User: The target is the general stress protein CsbD from Hyphomicrobiaceae: MTDNAQAQKNTQTNTASPSGMRGEIEQKWGKFSHQEIRALKDNADLVSQVQSKYSLDHEEAKREVDAFANGRQL

The starting antibody Fv is: VH: EVQLQQSGPELVKPGASVKVSCKASGYTFTNYAIYWVKQNHGESLEWIAYILPYFDQTFYNQKFQGKATVTLDKSSSTAFMHLNSLTSEDSAVYYCARAYRGLDFWGQGTLVTVSA VL: QAVVTQESALTTSPGETVTLTCRSSTGIDASRAGVNWVQEKPDHLFSGLIGVDAYRAPGVPARFSGSLTGDKAVLTITGAQTEDEAIYFCALEHSNVVVFGGGTKLTVL

The two are predicted to dock like this:
């Protein structure tokens, strides 16, 4: 039943729509633009951008991204 | 103790090139971004570039694209900035700085003088 | 690109509270930009002071604090000391681009 609601949500083809993991990135890290989120290639790219935008050290940025991703890949 | 030690002053002729070094110590080099900054006549500051050593990824101020090239030697914990085709407008003090929630530690500066 | 503006000079006295301001021609949005403050003491001695989210760099005295108010960033020195006589720069980082203000020369008499 919940799966049908998700499927209907996914039938709206909008290349600018931030849904799923990319939508969660927008909510968690406000320094990203929509264009920057769409340009993210993988989780390593997310780590580099989180480090850069928030002026973090690499290990801190990686820990935040790993916890956020919880095993998911972009 | 975090330190950024820069190479000594340079006196060069117009059209020459210079390579400024910035040796980091007291922390894990690949863990922090390094910024390069120009100080004109002891007053205004301009950002040149920054590099993320873990990723070997560089971001340039558009004004300095083609003028400056930033590189690394991870084995010596050293960042480099190469300036080409020097003119009198390039005469300045150049700094490297480490980034953690801002530019927390700075090198002592490298004076570059371009004189005919 | 953005122009970042600071007071050119300010004068204060020991024990007084002084505020330094930093404005951007495009405005400052704390959710999208980082603001940090750097101190230059004589002989080109630069050190970080107050970073993003008001982070105080190691060794920086508690009398230094940073905030965002309306359209500007503010550095506050509560109980200025003679050793605080220096030039103070703000830097605004937005979209992987960094712009420095012109710097404020603080005199403590």
């Amino acid at each position: 039943m919940t799966d049908n609601a998700q499927a209907q949500k996914n039938t709206q083809t909008n290349t600018a729509s931030p849904s799923g993991m990319r939508g969660e990135i927008e909510q968690k890290w406000g320094k990203f633009s929509h264009q920057e989120i769409r340009a993210l290639k993988d989780n390593a790219d997310l780590v580099s951008q989180v480090q850069s935008k928030y002026s973090l050290d690499h290990e801190e940025a990686k820990r935040e991204v790993d916890a956020f991703a919880n095993g998911r890949q972009l | 103790e975090v330190q950024l030690q820069q190479s000594g002053p340079e006196l060069v002729k117009p059209g020459a090139s210079v390579k400024v070094s910035c040796k980091a110590s007291g922390y894990t080099f690949t863990n922090y971004a390094i910024y390069w900054v120009k100080q004109n006549h002891g007053e205004s500051l301009e950002w040149i570039a920054y590099i993320l050593p873990y990723f070997d990824q560089t971001f340039y101020n558009q004004k300095f694209q083609g003028k400056a090239t930033v590189t690394l030697d991870k084995s010596s914990s050293t960042a480099f900035m190469h300036l080409n085709s020097l003119t009198s407008e390039d005469s300045a003090v150049y700094y490297c700085a480490r980034a953690y929630r801002g530019l927390d530690f700075w090198g002592q500066g490298t004076l570059v003088t371009v004189s005919a | 690109q953005a122009v970042v503006t600071q007071e050119s000079a300010l004068t204060t006295s020991p024990g007084e509270t002084v505020t330094l301001t930093c404005r951007s021609s495009t405005g400052i949005d704390a959710s999208r930009a980082g603001v940090n403050w750097v101190q230059e003491k004589p002989d080109h001695l630069f050190s970080g002071l107050i970073g993003v989210d008001a982070y105080r760099a190691p060794g920086v005295p508690a009398r230094f604090s940073g905030s965002l108010t309306g359209d500007k960033a503010v550095l506050t020195i509560t109980g200025a000391q003679t050793e605080d006589e220096a030039i103070y720069f703000c830097a605004l980082e937005h979209s992987n681009v960094v712009v420095f203000g012109g710097g404020t020369k603080l005199t403590v008499l």

Where does it sit?

Model: Mainly on the target's largely helical stretch from V47 to E60, and on the G30–F32 loop. The heavy chain (HC) covers most of that stretch, while the light chain (LC) reaches the loop and target S52. Numbering runs sequentially along each chain. All structures and binding outcomes here are computed predictions, not measurements.

User: What does HC F55Y do?

Model: It is predicted to be neutral, so the start remains the running best. In CDR-H2, phenylalanine rests against target V47, S48 and H58. Tyrosine keeps those contacts, reaches A44 and hydrogen-bonds to H58, but LC S31 loses its backbone bond to target K31, perhaps offsetting the gain.

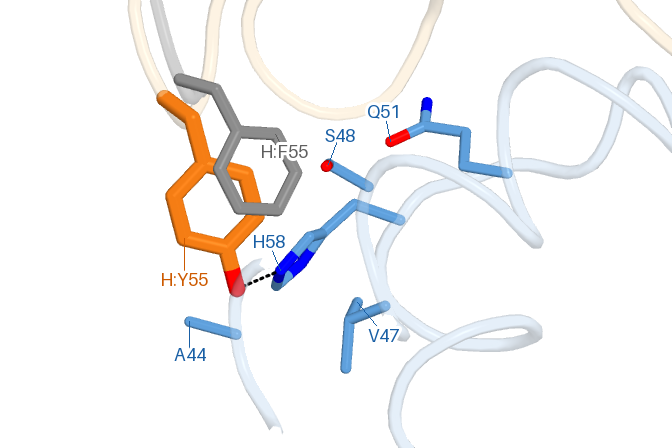
HC F55Y near target A44, V47, S48 and H58, with the old side chain gray, the new one orange and target residues blue. Each close-up shows one of several predicted models, with close polar atoms joined by dashes; the text follows the consensus of the predictions, so the two can differ.

User: And HC L52F, in the same loop?

Model: That is expected to hurt badly and is dropped. Leucine nestles against target S48 and Q51, whereas the variant cannot be placed reliably on the target. A rigid ring may be too large for that space.

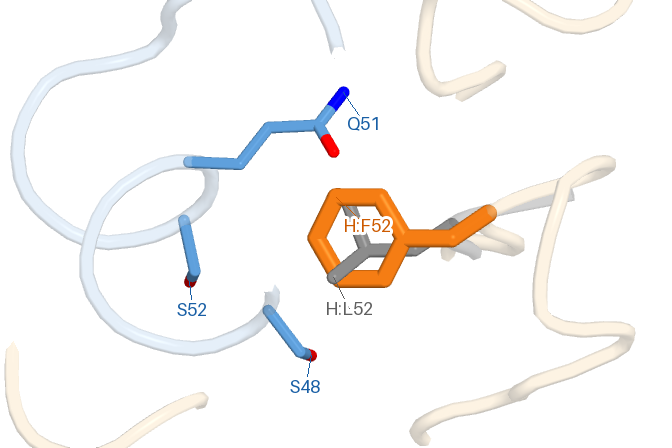
HC L52F beside target S48, Q51 and S52.

User: How about HC Q57K?

Model: This change is predicted to be beneficial and gives a new running best. Lysine preserves glutamine's hydrogen bond to target S48 and adds a salt bridge to D45, while HC L52 gains contact with target S52. Pairing with the nearby acid is the likely advantage.

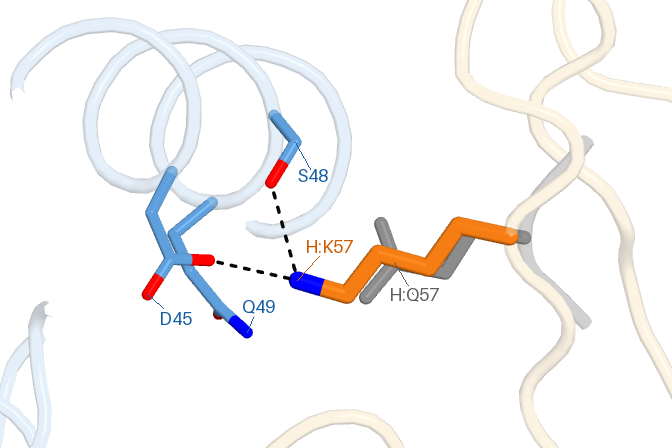
HC Q57K with target D45, S48 and Q49.

User: What happens with HC Y32W?

Model: It is predicted to be strongly deleterious, so tyrosine stays. This CDR-H1 ring lies against target D57, and with tryptophan no dependable complex emerges. The larger indole probably crowds the site.

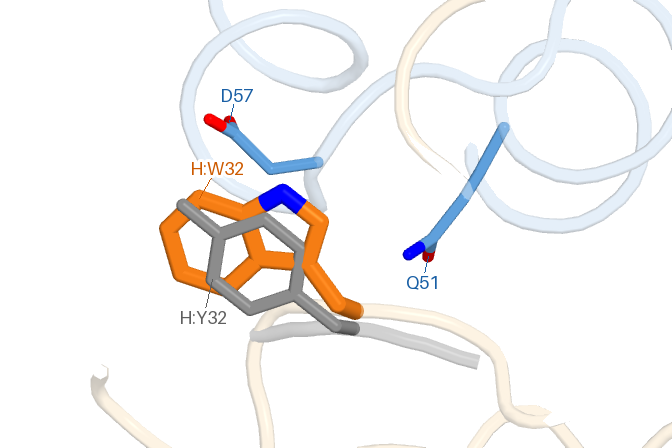
HC Y32W next to target Q51 and D57.

User: What about LC G34L?

Model: It is expected to hurt severely and is discarded. The CDR-L1 glycine only grazes target K31, yet leucine leaves the binding position uncertain. The loop may need glycine's small size or backbone freedom.

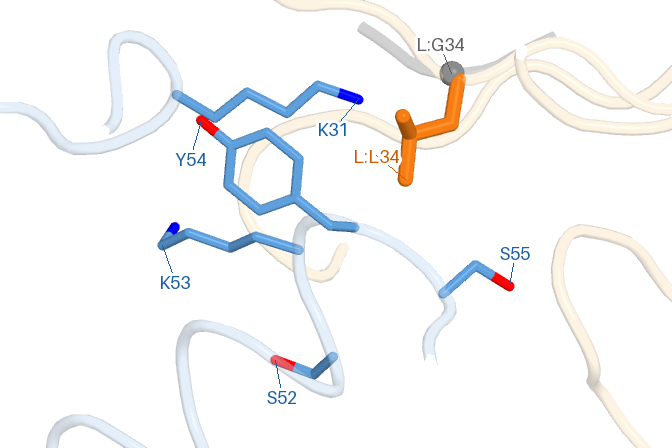
LC G34L laid onto the earlier design's pose, near target K31 and S52–S55.

User: And HC R101S?

Model: The step is predicted to be highly deleterious, and arginine is retained. From CDR-H3, it forms a salt bridge with target E60 while its backbone hydrogen-bonds to S55. The serine variant has no trustworthy pose. Serine could still offer backbone bonds, so the missing reach and charge are the likelier cause.

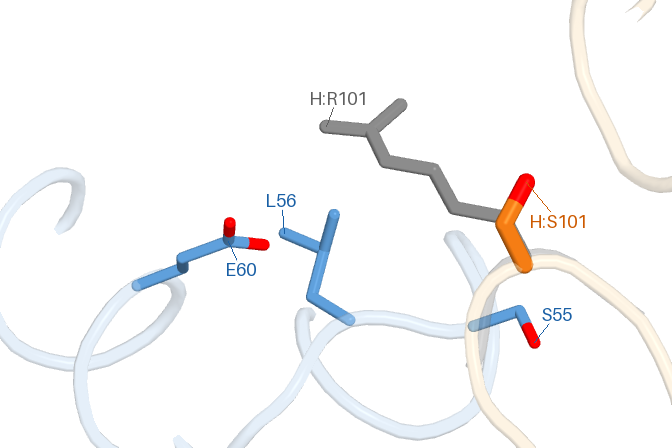
HC R101S laid onto the earlier design's pose, by target S55, L56 and E60.

User: What does LC E93Q do?

Model: It is expected to help, and it joins HC Q57K in the running best. The CDR-L3 glutamate hardly meets target S52, but glutamine hydrogen-bonds to its backbone, plausibly because an amide can donate to a carbonyl and a carboxylate cannot.

The surroundings shift too. HC Y50 gains a hydrogen bond to target S52 as LC N96 loses one, and LC V52 meets target Y54. HC L52 loses contact with target S52, and LC S31 its backbone bond to target K31.

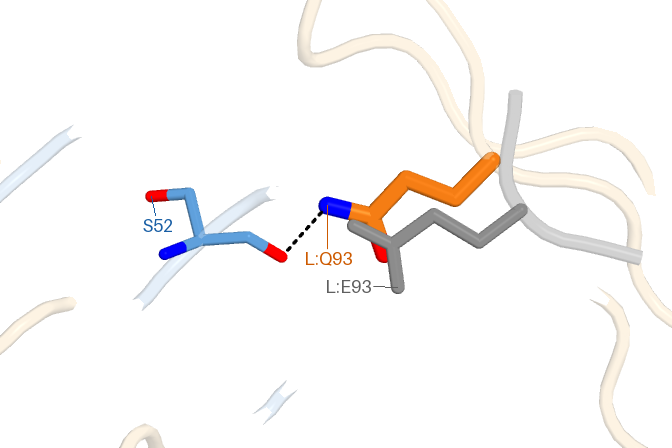
LC E93Q beside target S52.

User: How does LC G34L fare on this new background?

Model: It is again predicted to be deleterious, though less drastically, and glycine stays. Where glycine skims target K31, leucine now presses against K53, Y54 and S55. LC N96 regains its bond to target S52, but LC V52 loses target Y54. The added bulk seems to disturb the existing fit.

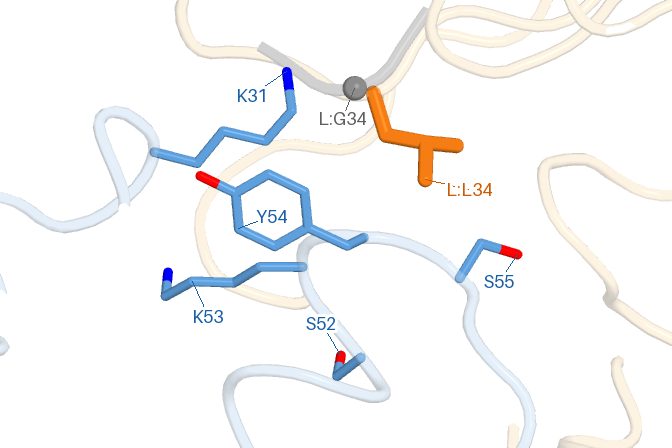
LC G34L among target K31, S52, K53, Y54 and S55.

User: And LC Q93R?

Model: That is expected to hurt, so glutamine is kept. Arginine still bonds to the target's S52 backbone but also lies against K53, and LC R32 loses its bond to the backbone of target F32. A positive charge beside lysine may be the cost.

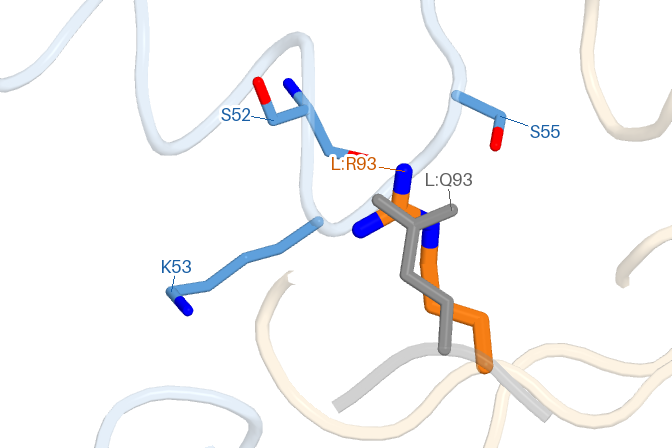
LC Q93R near target S52, K53 and S55.

User: What about LC R32L+G34Q?

Model: The pair is predicted to be strongly deleterious and is set aside. At LC 32, hydrogen bonds to the backbone of target G30 and F32 give way to nonpolar contact with K31 and F32. The new glutamine bonds to target S55 and the backbone of S52 and K53, but LC Q93 loses target S52 and LC N96 loses target Q49. Neither change can be blamed alone, although the result fits crowding at LC 34.

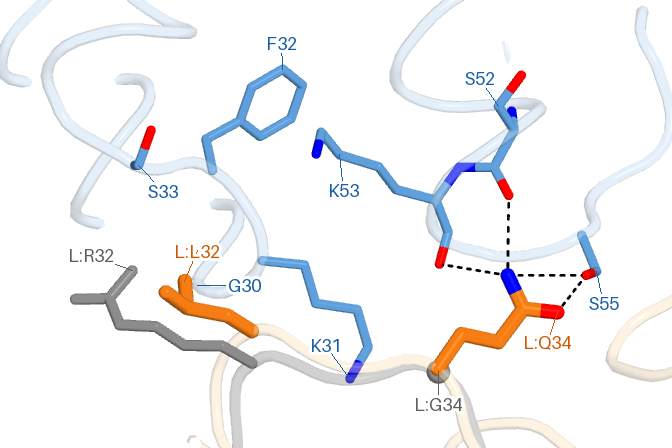
LC R32L+G34Q with target G30–S33, S52, K53 and S55.

User: And LC S31G?

Model: It is predicted to be neutral and is not carried forward. Serine and glycine both merely brush target K31. Next door, LC R32 trades its bond to the target's G30 backbone for contact with K31. The serine side chain appears to contribute little.

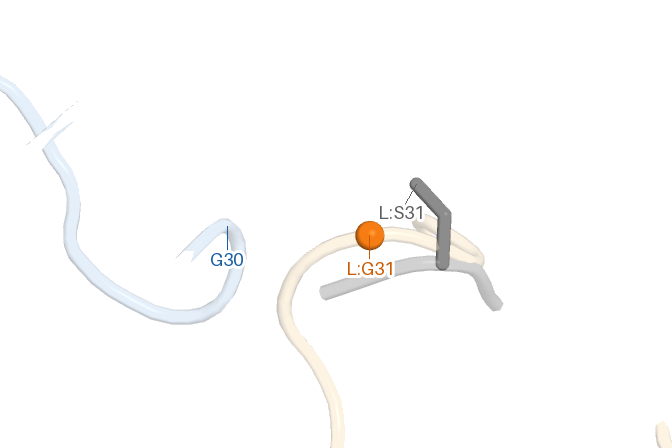
LC S31G beside target G30.

User: What does HC N31D do?

Model: This step is expected to hurt considerably, so asparagine remains. The CDR-H1 residue keeps its backbone hydrogen bonds to target Q51 and H58, but where asparagine rests against E59, aspartate brings a like charge close. Since the shapes are so similar, repulsion is the probable cause.

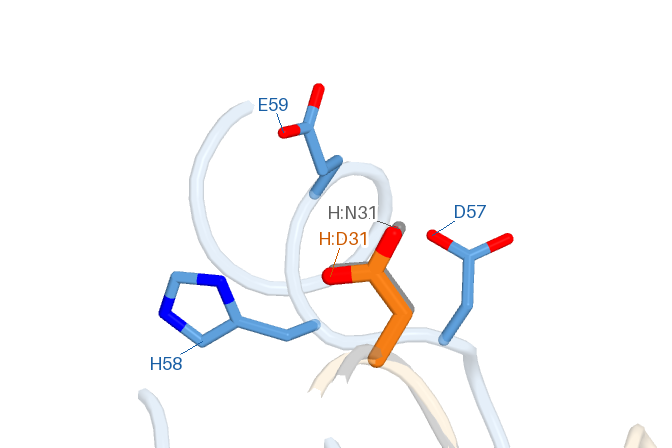
HC N31D facing target D57, H58 and E59.

User: How about HC F55L?

Model: It is predicted to be severely deleterious and is dropped. Phenylalanine spans target A44, V47, S48 and H58, while leucine just skims A44 and S48. HC N31 gains contacts along target D57–E59, but the LC loses contacts with target G30 and Y54. With tyrosine tolerated, this surface seems to need a broad aromatic ring.

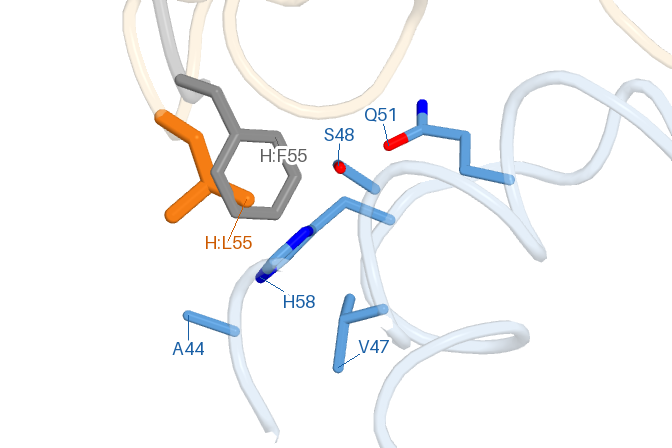
HC F55L near target A44, V47, S48 and H58.

User: And HC Y50E + LC R32S?

Model: Together they are predicted to be neutral, leaving the running best unchanged. In CDR-H2, glutamate keeps tyrosine's contact and hydrogen bond with target S52. Serine gives up arginine's bonds to the target's G30 and F32 backbone, scarcely reaching K31. LC A33 and V52 also lose contacts, while HC N31 gains some along target D57–E59. Gains and losses may cancel, but the two changes cannot be judged separately.

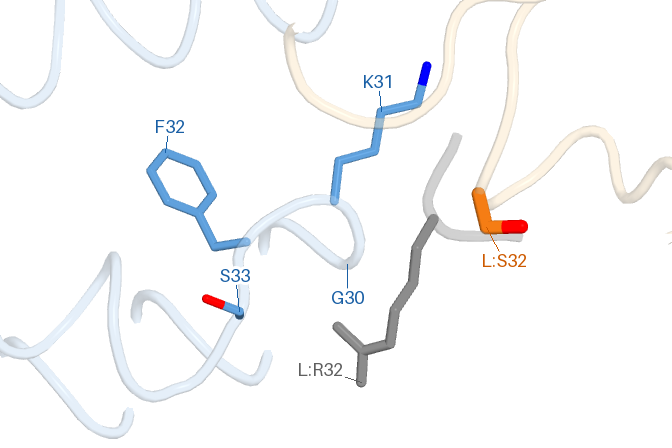
LC R32S beside target G30, K31, F32 and S33.

User: What about HC Y32H+F59Y?

Model: This pair is expected to help and becomes the running best. Histidine lies against target D57 as tyrosine does. In CDR-H2, F59 only grazes target Q49 and S52, whereas tyrosine hydrogen-bonds to Q49, presumably through its added hydroxyl. HC N31 also gains contact with target D57 and bonds to the H58 and E59 backbone. The credit belongs to the pair, since neither is tried alone.

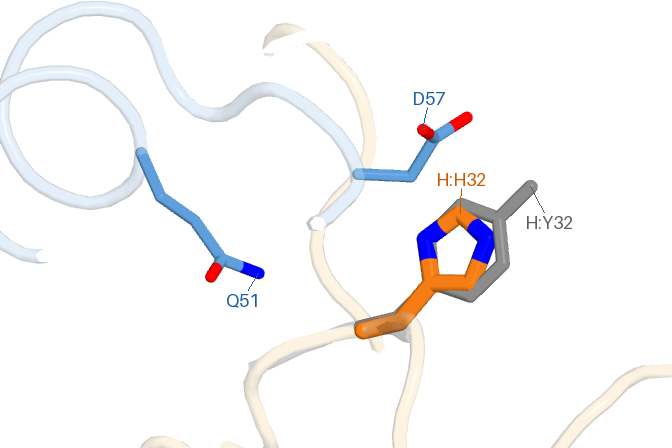
HC Y32H next to target Q51 and D57.

User: And LC S95L?

Model: It is predicted to be neutral, so serine stays in CDR-L3. Serine hydrogen-bonds to target E36, while leucine leans on E36 and bonds to it through the backbone. LC R32 and H94 gain bonds to target K53, and R32 also meets K31. The contacts don't explain why these additions bring no benefit.

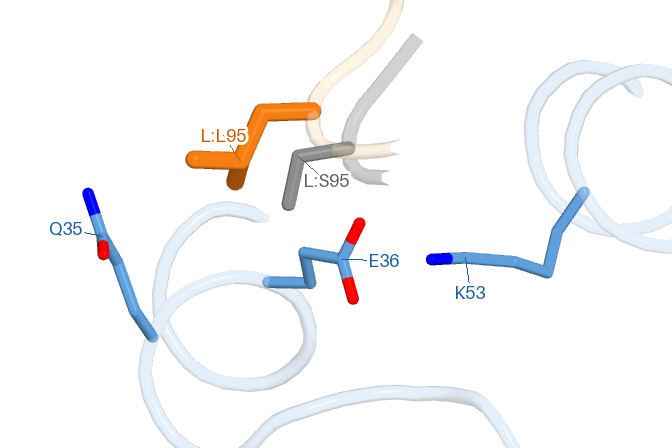
LC S95L near target Q35, E36 and K53.

User: What does HC A99E + LC A33E do?

Model: The combination is expected to hurt badly and is discarded. HC A99, in CDR-H3, has only glancing contact with target S55, and the LC A33 backbone bonds to target K31. With both glutamates, no credible pose is found. Larger, charged side chains may not fit, but either or both could be responsible.

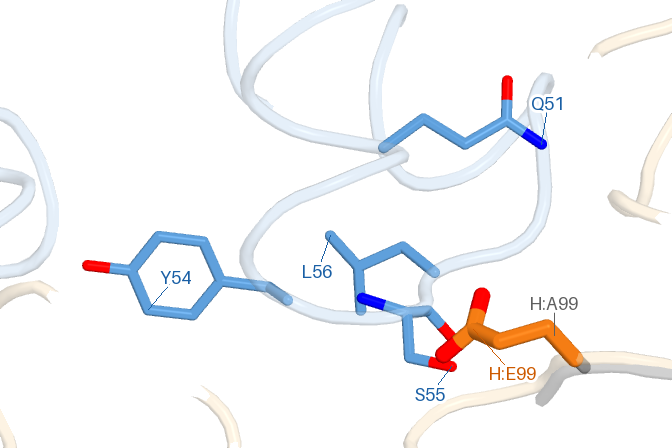
HC A99E laid onto the earlier design's pose, near target Q51, Y54, S55 and L56.

User: Which design is best overall?

Model: The one carrying HC Y32H+Q57K+F59Y and LC E93Q. It is predicted to bind far better than the start, with a confidently modelled interface: VH: EVQLQQSGPELVKPGASVKVSCKASGYTFTNHAIYWVKQNHGESLEWIAYILPYFDKTYYNQKFQGKATVTLDKSSSTAFMHLNSLTSEDSAVYYCARAYRGLDFWGQGTLVTVSA VL: QAVVTQESALTTSPGETVTLTCRSSTGIDASRAGVNWVQEKPDHLFSGLIGVDAYRAPGVPARFSGSLTGDKAVLTITGAQTEDEAIYFCALQHSNVVVFGGGTKLTVL

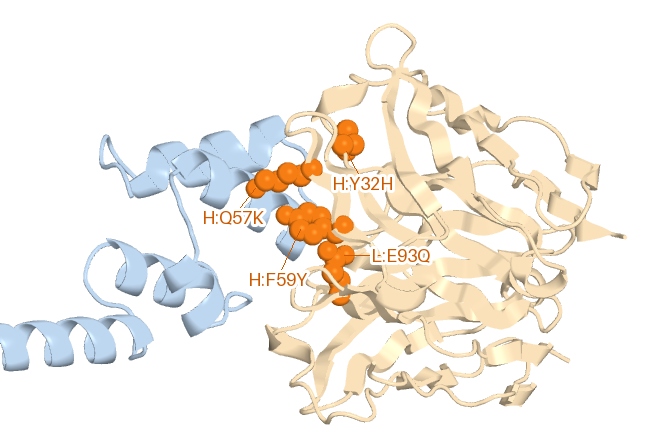
The whole final complex, with the target pale blue, the binder pale orange and side chains that differ from the start as orange spheres.

User: So what does this target want from a binder?

Model: The predictions favor positive partners for two of its acids: HC K57 for D45 and HC R101 for E60, with the CDR-H3 backbone holding target S55. Beside target E59, they prefer neutral asparagine at HC 31. Along the target's A44–S52 helix, they favor an aromatic ring at HC 55, leucine at HC 52 and a neutral hydrogen-bond donor at LC 93. A modest ring at HC 32 suits target D57, with histidine favored alongside HC Y59, which bonds to target Q49.

They disfavor extra bulk at HC 32, HC 52 and LC 34, shrinking HC 55 or HC 101, an acid at HC 31, either charge at LC 93, and glutamates together at HC 99 and LC 33. LC 31 and LC 95 look more tolerant, and extra contacts alone do not reliably improve predicted binding.